Side-chain edits in a nanobody designed against the immunity protein CdiI

A binding site built largely from β-strands poses a problem of mixed chemistry, because nonpolar side chains lie beside polar and charged groups that lose their water when a partner covers them. The site considered here, on the immunity protein CdiI from Gammaproteobacteria, sets leucine, valine and tryptophan among hydroxyls, carboxylates and basic groups. The binder is a 125-residue nanobody. All structures and outcomes described here are computed, and none comes from an experiment.

Target sequence: MNKLLLSWSISQKGGTKKSNCWDDIVNFLDNLRLSSGCVTVDKLDDENYLISEIQVRMEKGFYLVTFLNEKDEVMSINDLKQPDEKVLILGDYWPASQLTKDFDLVVKIFKEFFDTGNVSTDLLN

Starting nanobody: EVQLLESGGGEVQPGGSLRLSCAASGFPFRLYSMSWYRQAPGKQREWVSTISSDGITDYAESVKGRFTISRDNAKNTLYLQMSSLRAEDTAVYYCAKGIGIFLKPIKRESDFTYWGQGTLVTVKP

Modelled complex:
């Protein structure tokens, strides 16, 4: 069974822990919602090589979710109806089309990654 | 295993040059921001330089014009070319992998999830 590594950077404090517990991930997502920063879950193989990764960055209610799949392809939210503008998140500008303000969507995406190691193309592409 | 292995440290005279290398393995190196940090005896670890996945660089003011960060994505290797070295550059130098995929350089220490063991640079008084 592959290993999960949970990493965070919230309120200028960061850490890393091994976790197979969804409650741990939800707790850090809730903490992110109340502040700003980043939560990452890495899926590692038996030799601790990175297989896939889900990450969310948040500042001021804007969430950027990125998914690195097993083919080393990067996927994100792709809302083509958003205006062609950029939002500053943690020092970087990101297209509004890659962002969401919907925390429940972020949790849903992380749950799917936690359960399967993958994320549906209906959610990220 | 995700690994970062620094090399190239050593003793050098003031005004001299060194080139540090960081061999990376266990992740798709080309997609991540990479950084150099240093820690002098009795001091906090401080940011030196970052290079983004797209090759955009940023530097601490204390090293601008003297240090050059670069990467070779084909060799999975990060470099720091140091010149005009001074006594205050004496430190253990660390290579760090960014917590996620960034388009621009990041420099918050908590945004880096994997760190090397460090390589010592000594500039003789």
């Amino acid at each position: 069974m592959n290993k999960l590594l949970l990493s965070w950077s919230i309120s200028q404090k960061g850490g890393t822990k091994k976790s197979n517990c969804w409650d741990d991930i939800v707790n850090f997502l809730d903490n992110l919602r109340l502040s700003s920063g980043c939560v990452t879950v890495d899926k590692l193989d038996d030799e601790n090589y990175l297989i896939s990764e889900i990450q969310v960055r948040m500042e001021k209610g804007f969430y950027l979710v990125t998914f690195l799949n097993e083919k080393d392809e990067v996927m994100s939210i792709n809302d083509l109806k958003q205006p062609d503008e950029k939002v500053l998140i943690l020092g970087d500008y990101w297209p509004a089309s890659q962002l969401t303000k919907d925390f429940d969507l972020v949790v849903k995406i992380f749950k799917e990654f936690f359960d399967t190691g993958n994320v549906s193309t209906d959610l990220l592409n | 295993e995700v690994q970062l292995l620094e090399s190239g440290g050593g003793e050098v005279q003031p005004g001299g040059s060194l080139r540090l290398s960081c061999a990376a393995s266990g992740f798709p190196f080309r997609l991540y921001s990479m950084s150099w940090y240093r820690q002098a005896p009795g001091k906090q670890r401080e940011w030196v330089s970052t290079i983004s996945s797209d090759g955009i660089t940023d530097y601490a003011e204390s090293v601008k014009g003297r240090f050059t960060i670069s990467r070779d994505n084909a060799k999975n290797t990060l470099y720091l070319q140091m010149s005009s070295l001074r006594a205050e550059d004496t430190a253990v130098y660390y290579c760090a992998k960014g917590i996620g995929i960034f388009l621009k350089p990041i420099k918050r220490e908590s945004d880096f999830t994997y760190w090397g063991q460090g390589t010592l640079v000594t500039v003789k008084p």

Residues are numbered sequentially along each chain, without an antibody numbering scheme. Every edit is in the binder, and each variant is compared with the parent sequence, meaning the best design up to that point.

The first variant changes Tyr32 to Arg in CDR1 and Lys97 to Asn in CDR3, and it ranks lower. In the parent sequence, Tyr32 hydrogen-bonds to target Glu53 and lies against target Leu68, while Lys97 only grazes Glu53. Arginine could pair with a carboxylate but may be a poor substitute for a ring beside leucine. The variant cannot be placed reliably on the target, and the two effects cannot be separated.

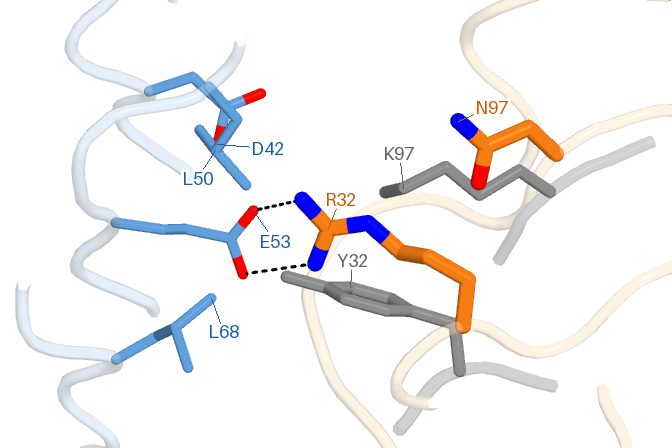
Tyr32 to Arg and Lys97 to Asn near target Asp42, Leu50, Glu53 and Leu68, with old side chains in gray, new ones in orange and target residues in blue. Throughout, dashed lines are the polar contacts of just the one model drawn; the text counts only contacts that most of the models share.

With Phe27 to Asn in CDR1 and Phe102 to Met in CDR3, predicted affinity is lower. Phe27 originally rests on target Leu50, and Phe102 against target Arg57 and Asp92. Losing either ring could reduce the buried surface, although the modelled complex is too uncertain to show what the replacements do.

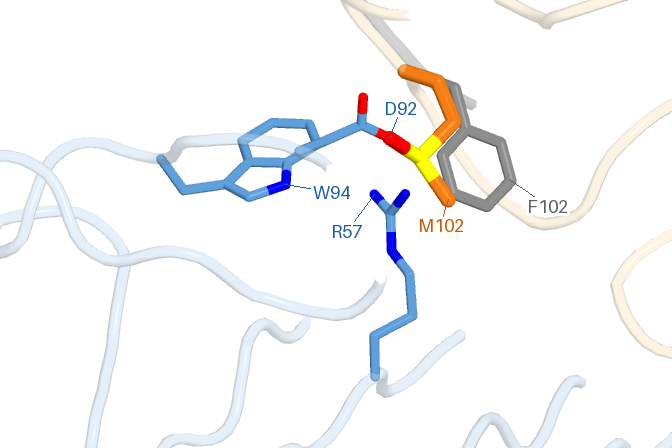
Phe102 to Met, with target Arg57, Asp92 and Trp94.

Combining Lys97 to Tyr with Thr113 to Ser, both in CDR3, makes the modelled interaction weaker. The original residues make only glancing contact, Lys97 with target Glu53 and Thr113 with target Ser7 and Thr16. The variant has no dependable binding geometry, and these contacts do not explain the loss.

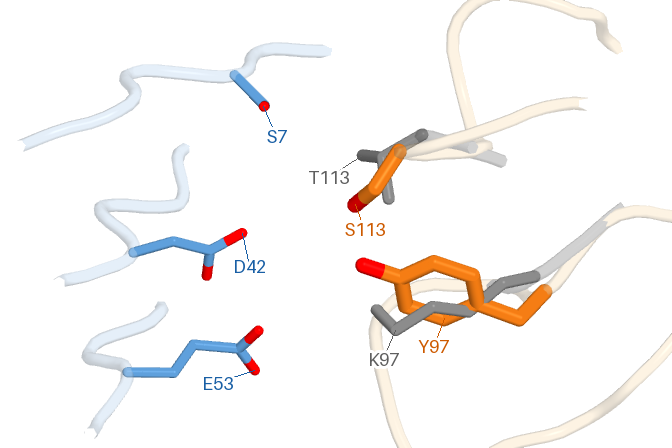
Thr113 to Ser and Lys97 to Tyr, overlaid on the parent pose, with target Ser7, Asp42 and Glu53.

Tyr32 to Asn, made alone, ranks lower. Tyrosine suits the boundary between target Glu53 and Leu68 because it offers both a hydrogen bond and a broad packing surface. Asparagine is probably too short to serve both, although its placement is unresolved.

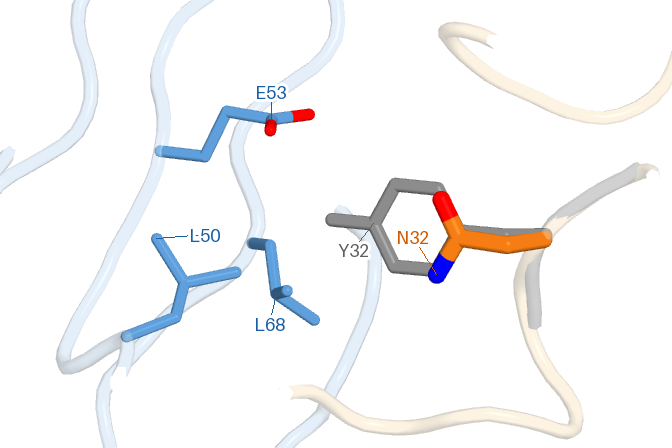
Tyr32 to Asn, overlaid on the parent pose, with target Leu50, Glu53 and Leu68.

When Phe27 to Asn is the only edit, predicted affinity is lower. No trustworthy pose emerges, but a small polar amide is unlikely to cover target Leu50 as a phenyl ring does. This edit is therefore unfavorable without any change at binder position 102.

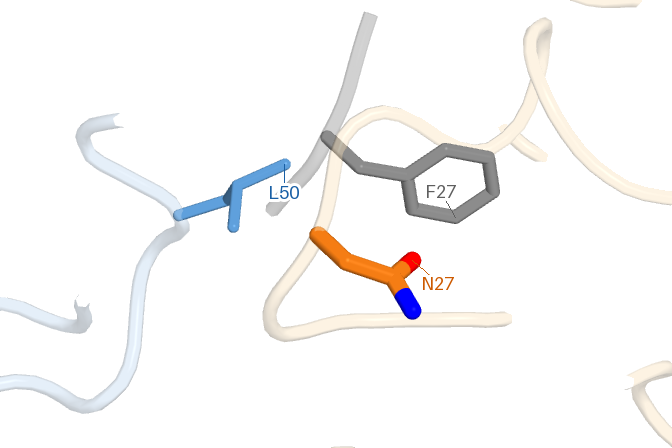
Phe27 to Asn beside target Leu50.

The single edit Lys97 to His weakens the modelled interaction. Although Lys97 hardly touches target Glu53, its positive charge may attract the carboxylate from a distance. Histidine is mostly neutral, and the asparagine and tyrosine tried here are uncharged, so this reading fits all three variants, but none yields a reliable structure to support it.

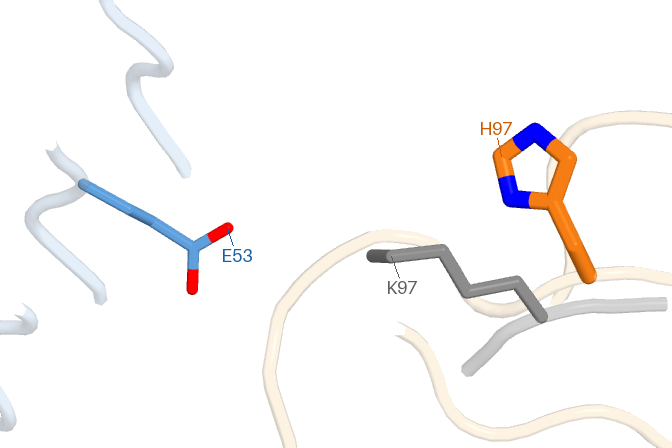
Lys97 to His beside target Glu53.

A variant carrying Pro28 to Asn in CDR1 and Arg108 to Asn in CDR3 ranks lower. Pro28 sits against target Asp72, whereas Arg108 merely brushes target Ser9, Gln12 and Leu90. Removing proline may loosen CDR1, but the new contacts are uncertain and neither edit is isolated.

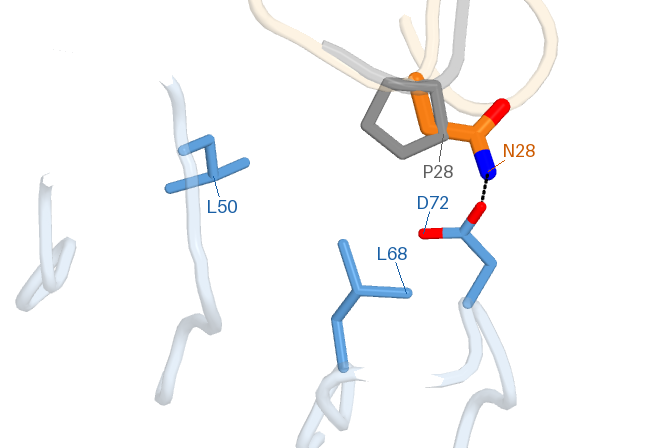
Pro28 to Asn, with target Leu50, Leu68 and Asp72.

For Ile99 to Arg together with Asp111 to Leu, both in CDR3, predicted affinity is lower. Ile99 nestles against target Ser7, Trp8 and Cys38, with a backbone hydrogen bond to target Gln55, and Asp111 hydrogen-bonds to target Ser9. A bulky cation may fit poorly in the first spot, and a leucine side chain cannot hydrogen-bond in the second. The variant's binding mode is unresolved, and the starting design remains the parent sequence.

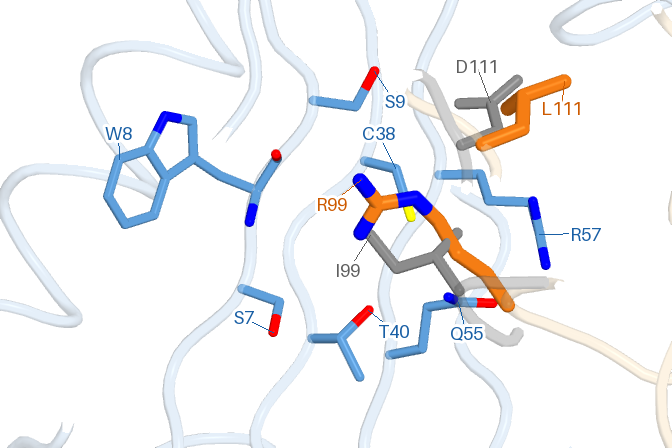
Ile99 to Arg and Asp111 to Leu, overlaid on the parent pose, with target Ser7, Trp8, Ser9, Cys38 and Gln55.

Lys104 to Gly in CDR3 makes the modelled interaction stronger. The lysine scarcely reaches target Asp92 despite their opposite charges, whereas glycine hydrogen-bonds to it through the backbone. Nearby, the backbones of binder Ile101 and Phe102 gain hydrogen bonds to target Glu53 and Arg57, respectively. The Phe102 ring trades its contact with target Arg57 for one with Val74, and binder Ile99 loses its bond to target Gln55. Glycine's conformational freedom plausibly lets the loop settle differently. This variant becomes the parent sequence.

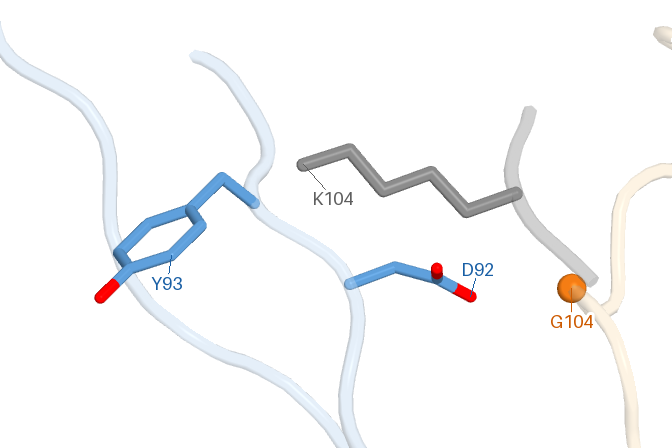
Lys104 to Gly, with target Asp92 and Tyr93.

Ile99 to Thr ranks far lower. In the parent sequence, isoleucine still lies against target Ser7, Trp8 and Cys38, and its backbone now bonds to target Thr40. Threonine keeps the branched shape but is shorter and more polar, so it may leave this patch underfilled. Its own contacts cannot be assigned with confidence.

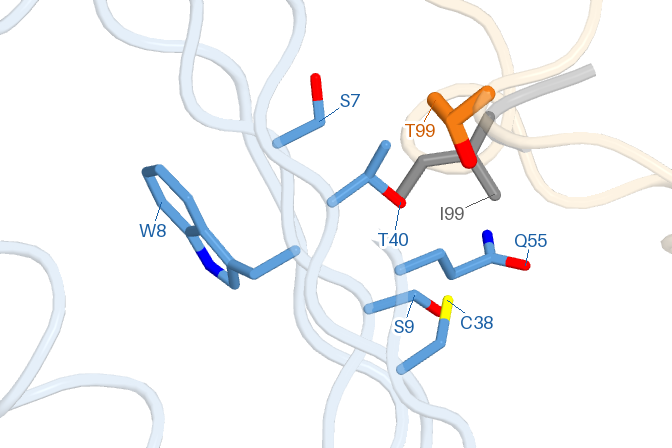
Ile99 to Thr, with target Ser7, Trp8, Cys38 and Thr40.

With the CDR3 edits Gly100 to Lys and Leu103 to Lys, predicted affinity is far lower. Gly100 lightly touches target Thr40, Glu53 and Gln55, and Leu103 leans on target Arg57. One lysine may crowd the loop against the strands, and the other would bring like charges together. Without a credible pose or separate variants, either could be responsible.

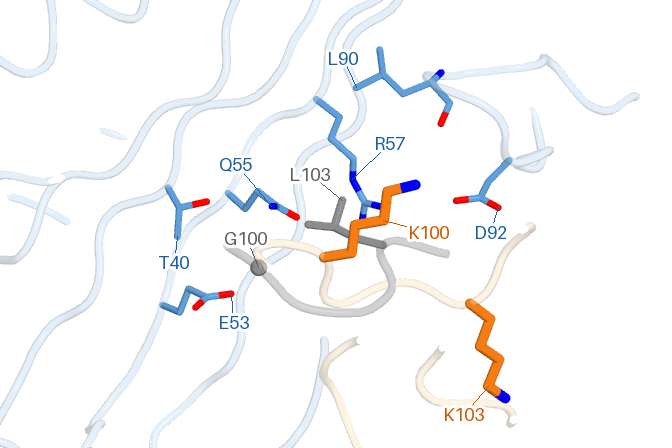
Gly100 to Lys and Leu103 to Lys, overlaid on the parent pose, with target Thr40, Glu53, Gln55 and Arg57.

The pair Ile99 to Gln and Arg108 to Glu ranks about the same and is not carried forward. Gln99 keeps the contacts with target Ser7 and Trp8, gives up Cys38, and both touches and hydrogen-bonds to Thr40. Glu108 lies against target Gln12, as the arginine does. Unless the two edits offset each other, this suggests that position 99 accepts a neutral polar side chain that reaches further than threonine, and that charge matters little at position 108.

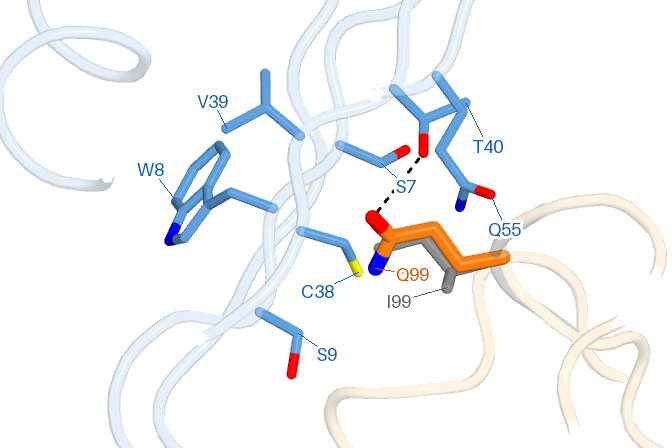
Ile99 to Gln, with target Ser7, Trp8, Cys38 and Thr40.

When Phe102 to Leu accompanies Asp111 to Glu, the modelled interaction gets much stronger. Leu102 retains the backbone hydrogen bond to target Arg57 and the contact with target Trp94, though not the one with Val74. Glu111 only skims target Ser9, to which the aspartate hydrogen-bonds, while binder Arg30 in CDR1 gains a hydrogen bond to the backbone of target Asp72. The binder may seat better overall, but the local contacts do not explain so large a gain, and neither edit can take sole credit. Both enter the parent sequence.

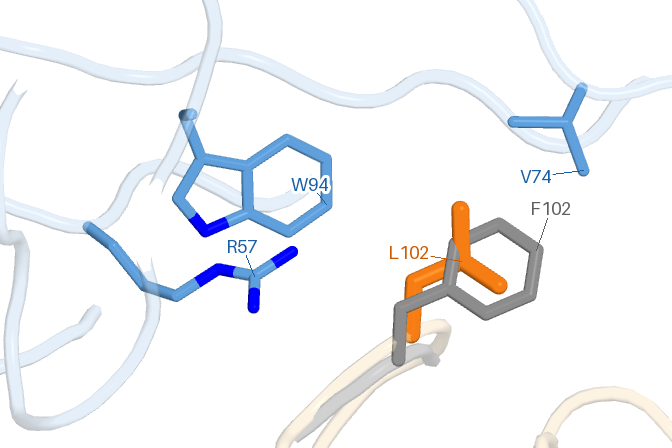
Phe102 to Leu, with target Arg57, Val74 and Trp94.

Ile101 to Val with Arg108 to Leu, both in CDR3, ranks higher. Valine loses isoleucine's contact with target Thr66 but still covers Leu68 and Val74, and its backbone bonds to target Arg57 as well as Glu53. Leu108 preserves the contact with target Gln12, and binder Leu31 comes to rest on target Asp72. The smaller side chain at position 101 may let the backbone approach more closely, although the edits are not tested apart. Both are carried forward.

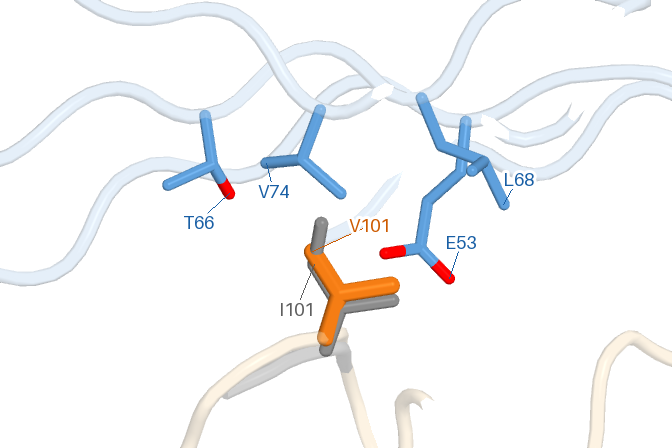
Ile101 to Val, with target Glu53, Thr66, Leu68 and Val74.

After Gly104 to Asn, predicted affinity is far lower, and glycine is retained. Asparagine hydrogen-bonds to target Asp92 and lies against it, in place of glycine's backbone bond, so the contacts alone do not account for the drop. Since both lysine and asparagine rank below glycine, the loop may need a conformation that a side chain makes costly.

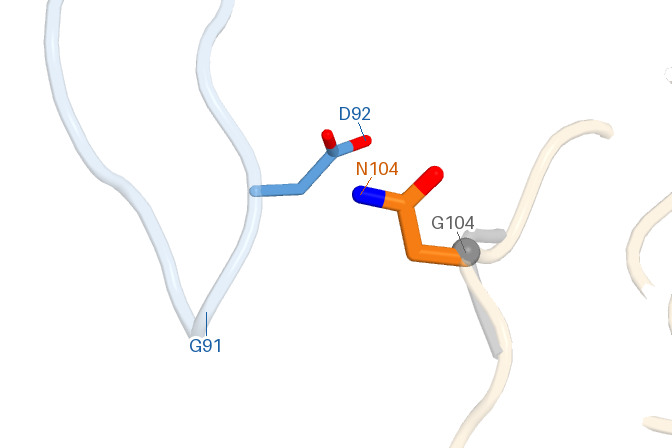
Gly104 to Asn, with target Gly91 and Asp92.

The best design overall carries Ile101 to Val, Phe102 to Leu, Lys104 to Gly, Arg108 to Leu and Asp111 to Glu. It ranks far higher than the starting nanobody, and its interface is predicted with confidence.

Final sequence: EVQLLESGGGEVQPGGSLRLSCAASGFPFRLYSMSWYRQAPGKQREWVSTISSDGITDYAESVKGRFTISRDNAKNTLYLQMSSLRAEDTAVYYCAKGIGVLLGPIKLESEFTYWGQGTLVTVKP

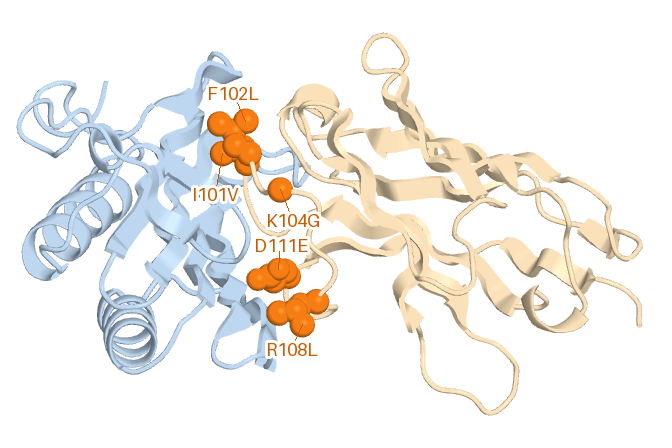
The whole final complex, with the target in pale blue, the binder in pale orange and the side chains that differ from the start as orange spheres.

Against this target, the predictions favor an interface shared between CDR1 and CDR3. In CDR1 they favor aromatic residues, with Phe27 on target Leu50 and Tyr32 combining packing with a hydrogen bond to target Glu53. Binder Pro28, Arg30 and Leu31 gather around target Asp72. Backbone hydrogen bonds from binder Glu1, Val2 and Gly26 hold the target loop from Glu47 to Leu50, and binder Ser110 and Tyr114 meet target Ser9 and Leu5, although no variant tests these five positions.

In CDR3, the predictions favor aliphatic side chains on a backbone that can hydrogen-bond to target Thr40, Glu53, Arg57 and Asp92. This means isoleucine at position 99, or possibly glutamine, followed by Gly100, Val101, Leu102, Leu103 and Gly104. The support for glycine at 104 is direct, whereas the preferences at 100 to 103, like Leu108 and Glu111, rest on paired edits. Lysine is preferred at 97, and position 108 appears tolerant. The predictions disfavor asparagine in place of either CDR1 aromatic, threonine at 99, lysines introduced together at 100 and 103, and either of the side chains tried at 104, even one that offers the target a hydrogen bond.